# Swaps in a nanobody against a bacterial endoribonuclease L-PSP family protein

The target is an endoribonuclease L-PSP family protein from bacteria: MQKIDRVPSGHAGRSRSCAYADLIWTVATSPDTSLDIAGQTHQALNSLSASLAGLGSDHSRMLSALILLADMRDKPLVDEIWAQWIGDDPQHWPQRACYGVDLGGKLLIEIIVTAVLGSADGA

The starting nanobody, numbered sequentially rather than by an antibody scheme: QLQLVESGGGLVQAGGSLRLSCTASGSTFAMGWFRQGPGKEREFVAVIGWRKGHTYYVDSVKGRFTISRDNAKNTLYLQMNSLKSEDTAVYYCAAVGYSSFGFGYWGKGTRVTVSS

A model of the two together, with the target as the first chain:
Amino acid sequence: MQKIDRVPSGHAGRSRSCAYADLIWTVATSPDTSLDIAGQTHQALNSLSASLAGLGSDHSRMLSALILLADMRDKPLVDEIWAQWIGDDPQHWPQRACYGVDLGGKLLIEIIVTAVLGSADGA
Amino acid sequence: QLQLVESGGGLVQAGGSLRLSCTASGSTFAMGWFRQGPGKEREFVAVIGWRKGHTYYVDSVKGRFTISRDNAKNTLYLQMNSLKSEDTAVYYCAAVGYSSFGFGYWGKGTRVTVSS
Repeated sequence: MQKIDRVPSGHAGRSRSCAYADLIWTVATSPDTSLDIAGQTHQALNSLSASLAGLGSDHSRMLSALILLADMRDKPLVDEIWAQWIGDDPQHWPQRACYGVDLGGKLLIEIIVTAVLGSADGA
Repeated sequence: QLQLVESGGGLVQAGGSLRLSCTASGSTFAMGWFRQGPGKEREFVAVIGWRKGHTYYVDSVKGRFTISRDNAKNTLYLQMNSLKSEDTAVYYCAAVGYSSFGFGYWGKGTRVTVSS
């Protein structure tokens, strides 16, 4: 029976990420919540890239992405930044949804991701 | 508490190569490079997972830059080839620790100048 790999978050009661078999679950936010939505989106995506790389994956291996926004009026700008980050290859695009929700404090975006190990591009 | 120390910056002609190094004083989950060009905001360049070595690059450097690490020396590298004037920047080593969310640890930076 495979064990669950758990990456600590520094907070009791929750992990930053989990991996089991070839599946990955992770969440990304902005470490600097004083930034505007563009800044927080870039930081969240940078954090996501680092988390996937740390788990042995990358953005081409995502299955689903749930984008949570404090203000849905920000969705067009977030979509633009996302498009630049995810790239033009449809084989790399996850199933995606985007919802408005109270995130607390000054946090403007949170991204919840499932992915699989490896890289589609091969290096 | 995690300390990051970069080295290897300098002046190089366009088309040339340069290798940056960064030594970390403790354990990291992932490490990466950012850069800040004149009058610009700091931007992501590349990241590598510390244990498994998976990498991701911003499109503007793909095929020209290679991020790597030596786990035994706890050292991160950036091999920069085919340098362009737009690569001129202060390059920062950054780390994701196990208690930080995102890139929470930063070096002081090393300057790279690409002359035409």

All structures and binding effects described here are computed predictions, and none has been measured.

## Step 1: F29V/Y56L

With F29V/Y56L, the modelled association with the target seems to deteriorate sharply. Binder F29 lies against target V7, S51, G54 and L55, whereas the smaller valine reaches only V7. L56 keeps the tyrosine's contact with target H59, and binder F34 picks up target N46. Losing the ring at 29 is the likelier cause, though the swaps are not separated. The starting sequence remains the working design.

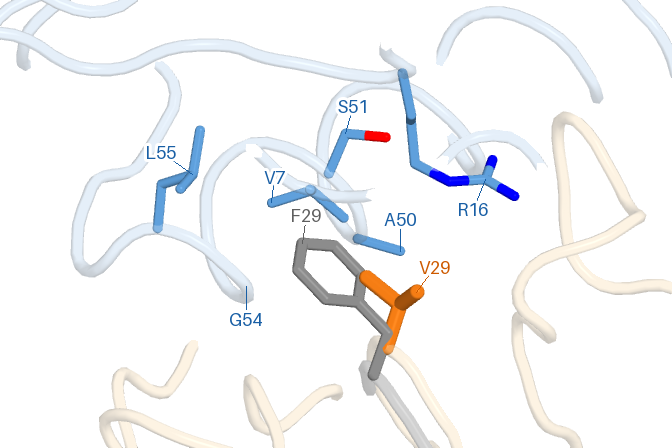
F29V, with the old side chain in gray, the new one in orange, and target residues including V7, S51, G54 and L55 in blue. Dashes in these pictures mark polar contacts in a single prediction; the discussion ignores those that don't recur across predictions.

## Step 2: K52R

What K52R does, basically, is reduce predicted binding. Both side chains are positive and rest against target G56. The variant even adds contacts, from binder F34 to target N46 and from binder V47 to target A53, so the contacts do not explain the loss. K52 stays.

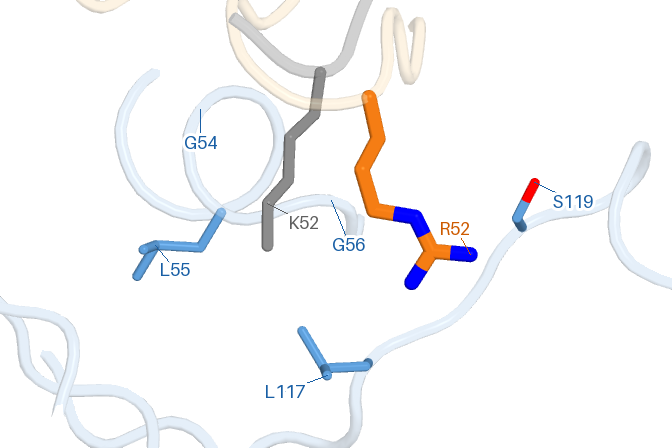
K52R beside target G54, L55 and G56.

## Step 3: F101K

When you put F101K into the binder, predicted affinity for the target rises. The phenylalanine sits against target A28 and T29, while the lysine only grazes target H11, R16 and T29. A flexible, charged side chain may suit these fairly polar surroundings better than a rigid ring, although no firm new contact accounts for the gain. K101 enters the working design.

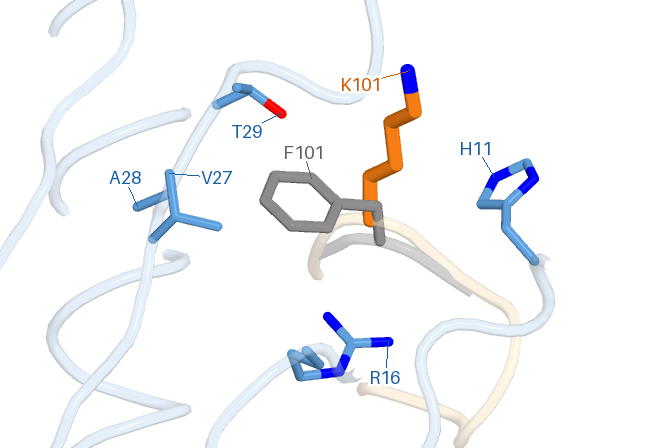
F101K among target H11, R16, A28 and T29.

## Step 4: Y56M/Y98F

The expected effect of Y56M/Y98F is that binding gets stronger. In the working design Y56 touches target S49 and H59; methionine keeps both and adds D58 and W85, perhaps because its flexible chain follows the surface more closely. F98 meets target P8 as the tyrosine does, and a salt bridge between binder R51 and target D5 is lost. The contacts point to M56, but neither swap is tested alone. Both are carried forward.

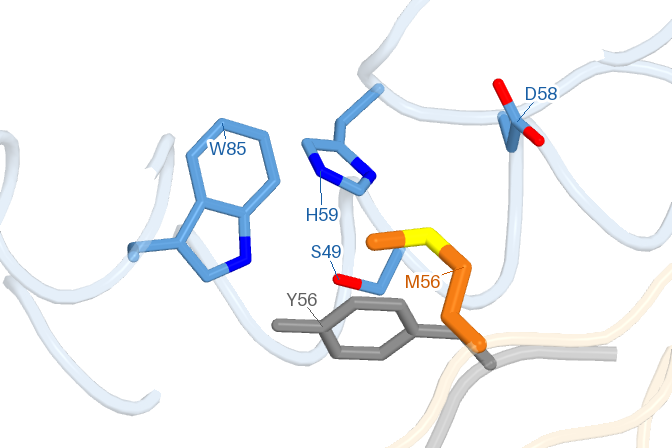
Y56M with target S49, D58, H59 and W85.

## Step 5: F29L/M56G

Variant F29L/M56G, modelled against the target, shows a large loss in affinity. It cannot be placed reliably, so its contacts are unknown. Leucine removes the ring beside target V7 and L55, and glycine removes the side chain that reaches target H59 and W85, plausibly weakening two patches at once. Neither swap is kept.

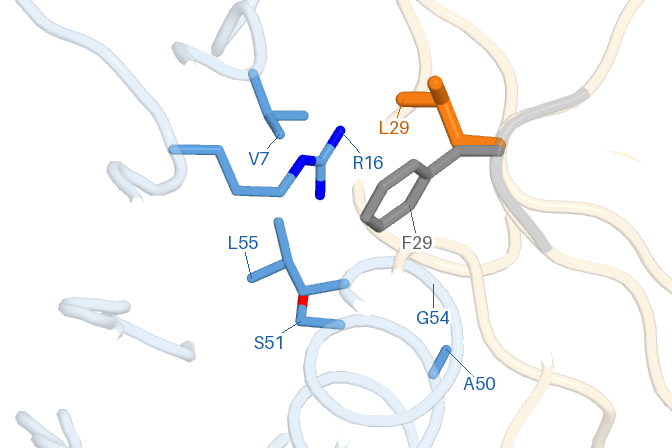
F29L near target V7, S51, G54 and L55, with the variant laid onto the earlier design's pose.

## Step 6: K101F

With K101F, the predicted association seems to deteriorate greatly. In the working design K101 now leans on target P31, and the restored phenylalanine does too, so the contacts leave the drop unexplained. The result agrees with step 3 in favoring lysine over phenylalanine here, and K101 stays.

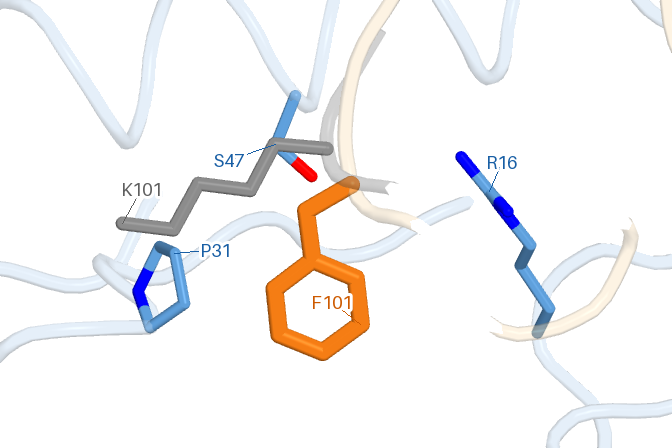
K101F near target R16, P31 and S47, with the old binder laid onto the new pose.

## Step 7: H54R

In essence, H54R leaves computed binding about as it was. Binder H54 contacts target A53, G56 and S57 and hydrogen-bonds to the G56 backbone. Arginine keeps those neighbors and extends to target G118 and S119, but gives up the hydrogen bond. The extra reach may offset the lost bond. The working design keeps H54.

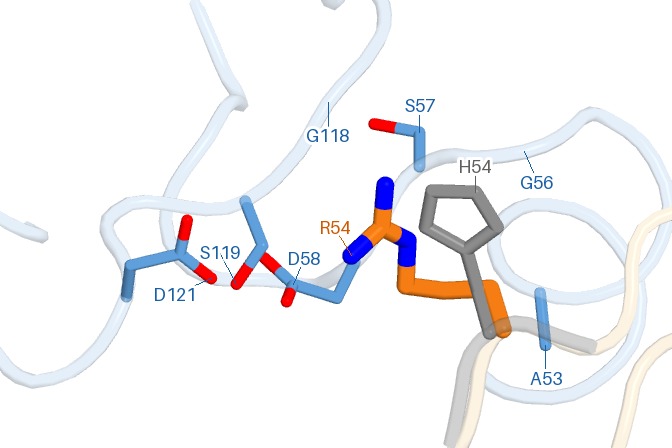
H54R with target A53, G56, S57, G118 and S119.

## Step 8: S100T

When you put S100T into the binder, predicted affinity more or less holds. Both residues hydrogen-bond to target R16 through their own backbone, which probably explains why an added methyl group matters little. S100 stays.

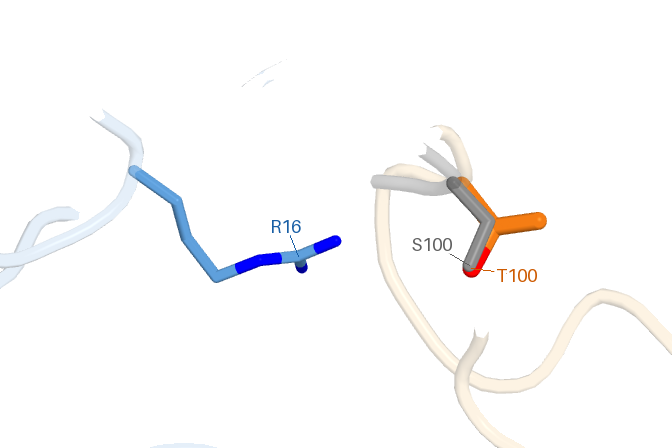
S100T next to target R16.

## Step 9: I48Y/G102L

The predicted effect of I48Y/G102L is that binding gets much weaker. Binder I48 only brushes target A53, and G102 lightly meets target R16, P31 and S47. Both swaps add bulk where there may be no room, but the variant has no dependable pose to confirm this or single out either one. Both are dropped.

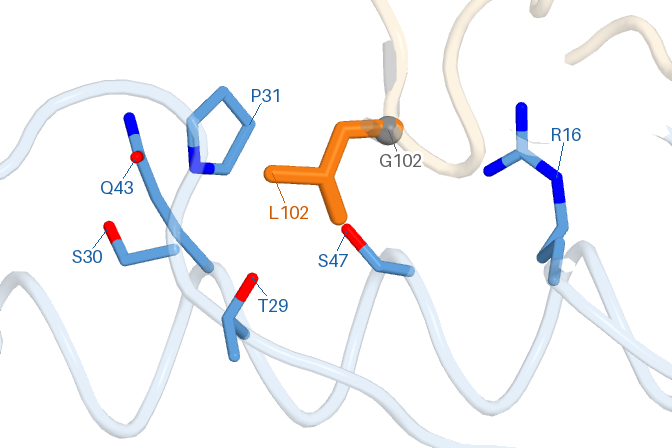
G102L near target R16, P31 and S47, with the variant superimposed on the earlier design's pose.

## Step 10: K52R/M56Y

For variant K52R/M56Y, the computed result is a large loss in affinity. R52 stays against target G56 and gains a salt bridge to target D5. Y56 keeps only target H59, giving up methionine's contacts with S49, D58 and W85. That smaller patch may contribute, as may K52R, which is unfavorable alone in step 2. The working design is unchanged.

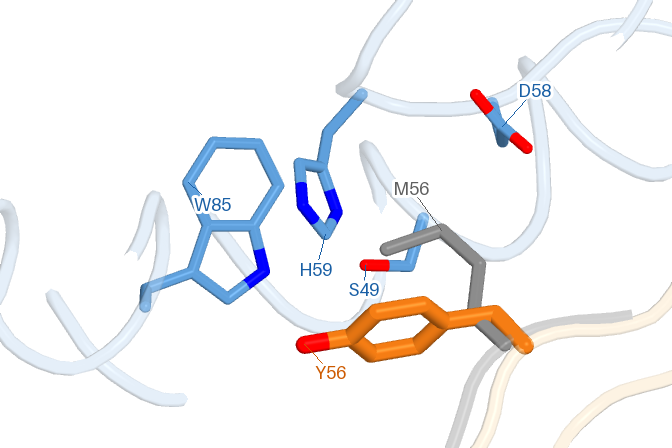
M56Y facing target S49, D58, H59 and W85.

## Step 11: F29K/S99Y

With F29K/S99Y, the modelled association seems to deteriorate severely, and no trustworthy pose emerges. Lysine would bring a charge to the spot beside nonpolar target V7 and L55. Tyrosine adds a large ring where binder S99 just skims target S9, G10 and R16. Either could disturb the fit, and neither is kept.

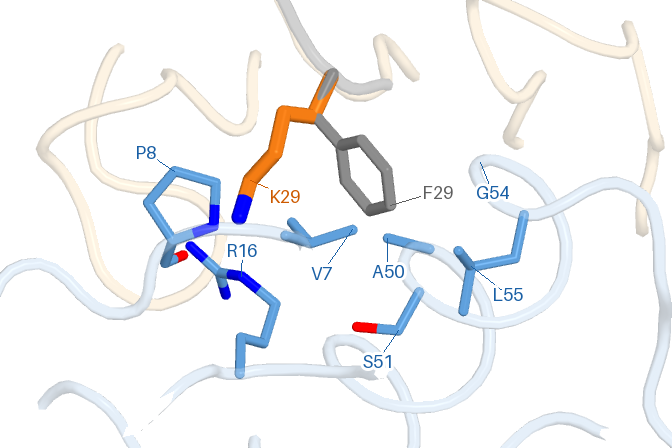
F29K near target V7, S51, G54 and L55, with the variant overlaid on the earlier design's pose.

## Step 12: M56Y/S100E

What M56Y/S100E does is greatly reduce predicted binding. Y56 touches target H59 and W85 and hydrogen-bonds to the W85 backbone, but loses S49 and D58. E100 preserves the backbone bond to target R16. As in step 10, tyrosine at 56 accompanies a large loss, although the glutamate's charge may share the blame. M56 and S100 stay.

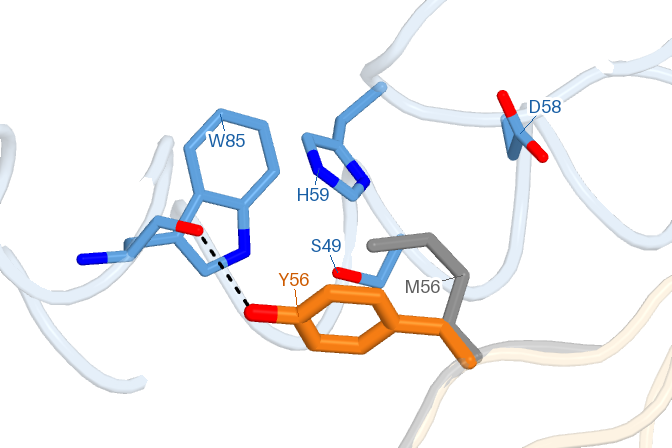
M56Y alongside target S49, D58, H59 and W85.

## Step 13: K52R/G97P

When you put K52R/G97P into the binder, computed affinity falls. Position 52 still meets target G56, but the backbone hydrogen bond from binder G97 to target R16 disappears, and proline makes no lasting contact. Proline restricts the backbone and may reshape the loop. Since K52R is also unfavorable alone, proline's share is uncertain. Both are dropped.

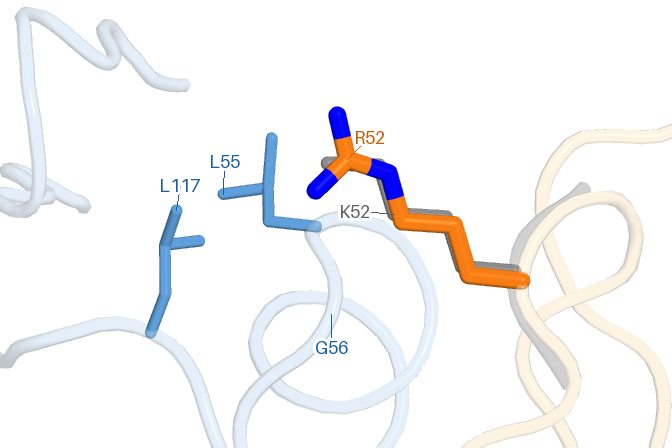
K52R beside target L55, G56 and L117.

## Step 14: F29M

The expected effect of F29M is that binding gets far weaker. Methionine keeps target V7 and reaches R16, but loses S51, G54 and L55. This swap isolates position 29 and suggests that being hydrophobic is not enough: the site seems to need the broad, flat ring. F29 stays.

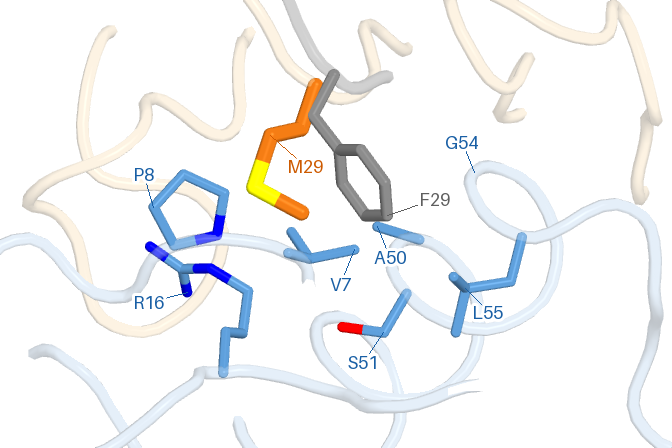
F29M among target V7, R16, S51, G54 and L55.

## Step 15: F29L/K101Y

Variant F29L/K101Y, modelled against the target, shows a steep loss in affinity. Its placement is too uncertain to tell whether position 29 still reaches the patch around target L55, or position 101 target P31. Earlier single swaps disfavor both replacing F29 and putting a ring at 101, so both changes may cost something. Neither is carried forward.

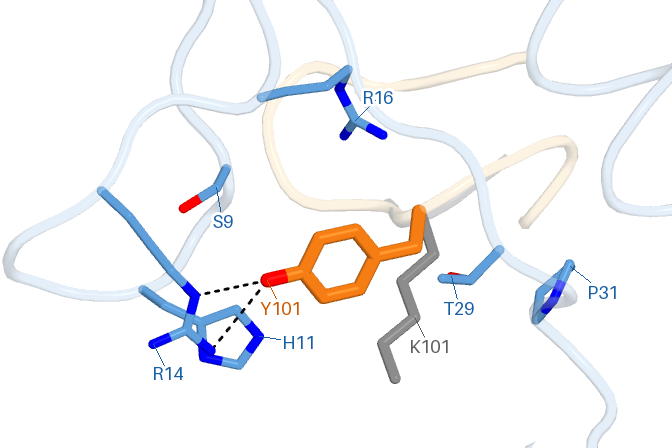
K101Y near target H11, R16, T29 and P31.

## Step 16: F98E/S100W

With F98E/S100W, the predicted association seems to deteriorate. Glutamate loses the contact that F98 makes with target P8 and finds no stable replacement. W100 retains the backbone bond to target R16, and the backbone of binder K101 gains one to target S47. Losing the ring against proline is a plausible cause, though tryptophan's bulk cannot be excluded. The working design is unchanged.

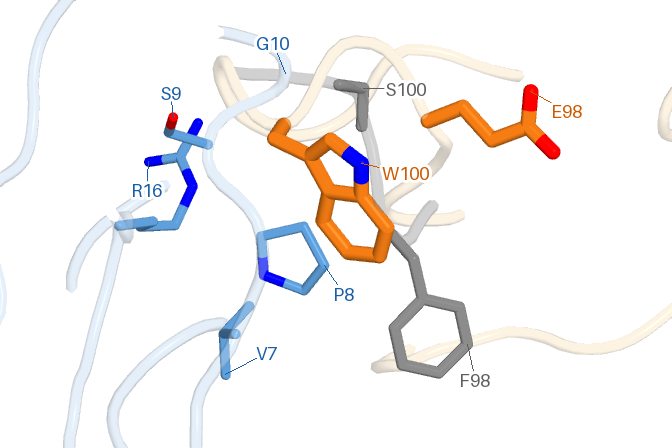
S100W and F98E with target V7, P8, S9, G10 and R16.

## The design with Y56M/Y98F/F101K

The best design overall carries the swaps from steps 3 and 4. Its interface is modelled with confidence, and it is predicted to bind far better than the starting nanobody.

Its sequence: QLQLVESGGGLVQAGGSLRLSCTASGSTFAMGWFRQGPGKEREFVAVIGWRKGHTMYVDSVKGRFTISRDNAKNTLYLQMNSLKSEDTAVYYCAAVGFSSKGFGYWGKGTRVTVSS

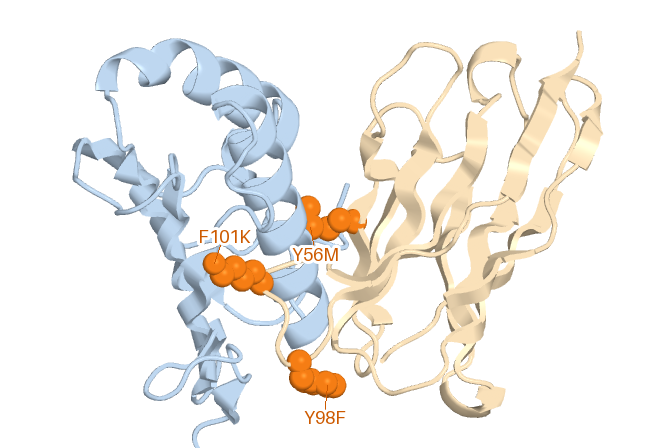
The whole final complex, with the target in pale blue, the binder in pale orange, and the side chains changed by Y56M/Y98F/F101K as orange spheres.

## What this target wants from a binder

The predictions favor phenylalanine at binder position 29, against target V7, S51, G54 and L55; every variant replacing it fares far worse. They favor lysine over phenylalanine at 101 and over arginine at 52. They also favor a flexible methionine at 56, spanning target S49, D58, H59 and W85, together with an aromatic ring at 98 on target P8, though that evidence comes from paired swaps.

Binder G97 and S100 hold target R16 through backbone hydrogen bonds, and threonine is tolerated at 100. Histidine and arginine serve about equally at 54. Binder A30, F34, F44, V47 and F103 cover the target helix around N46, S49 and A50, and are untested.

The predictions argue against rings at 101 and, less directly, against tyrosine or glycine at 56, proline at 97, glutamate at 98, and added bulk at 48 and 102 together. A new salt bridge or hydrogen bond does not by itself signal stronger predicted binding, especially when existing packing is lost.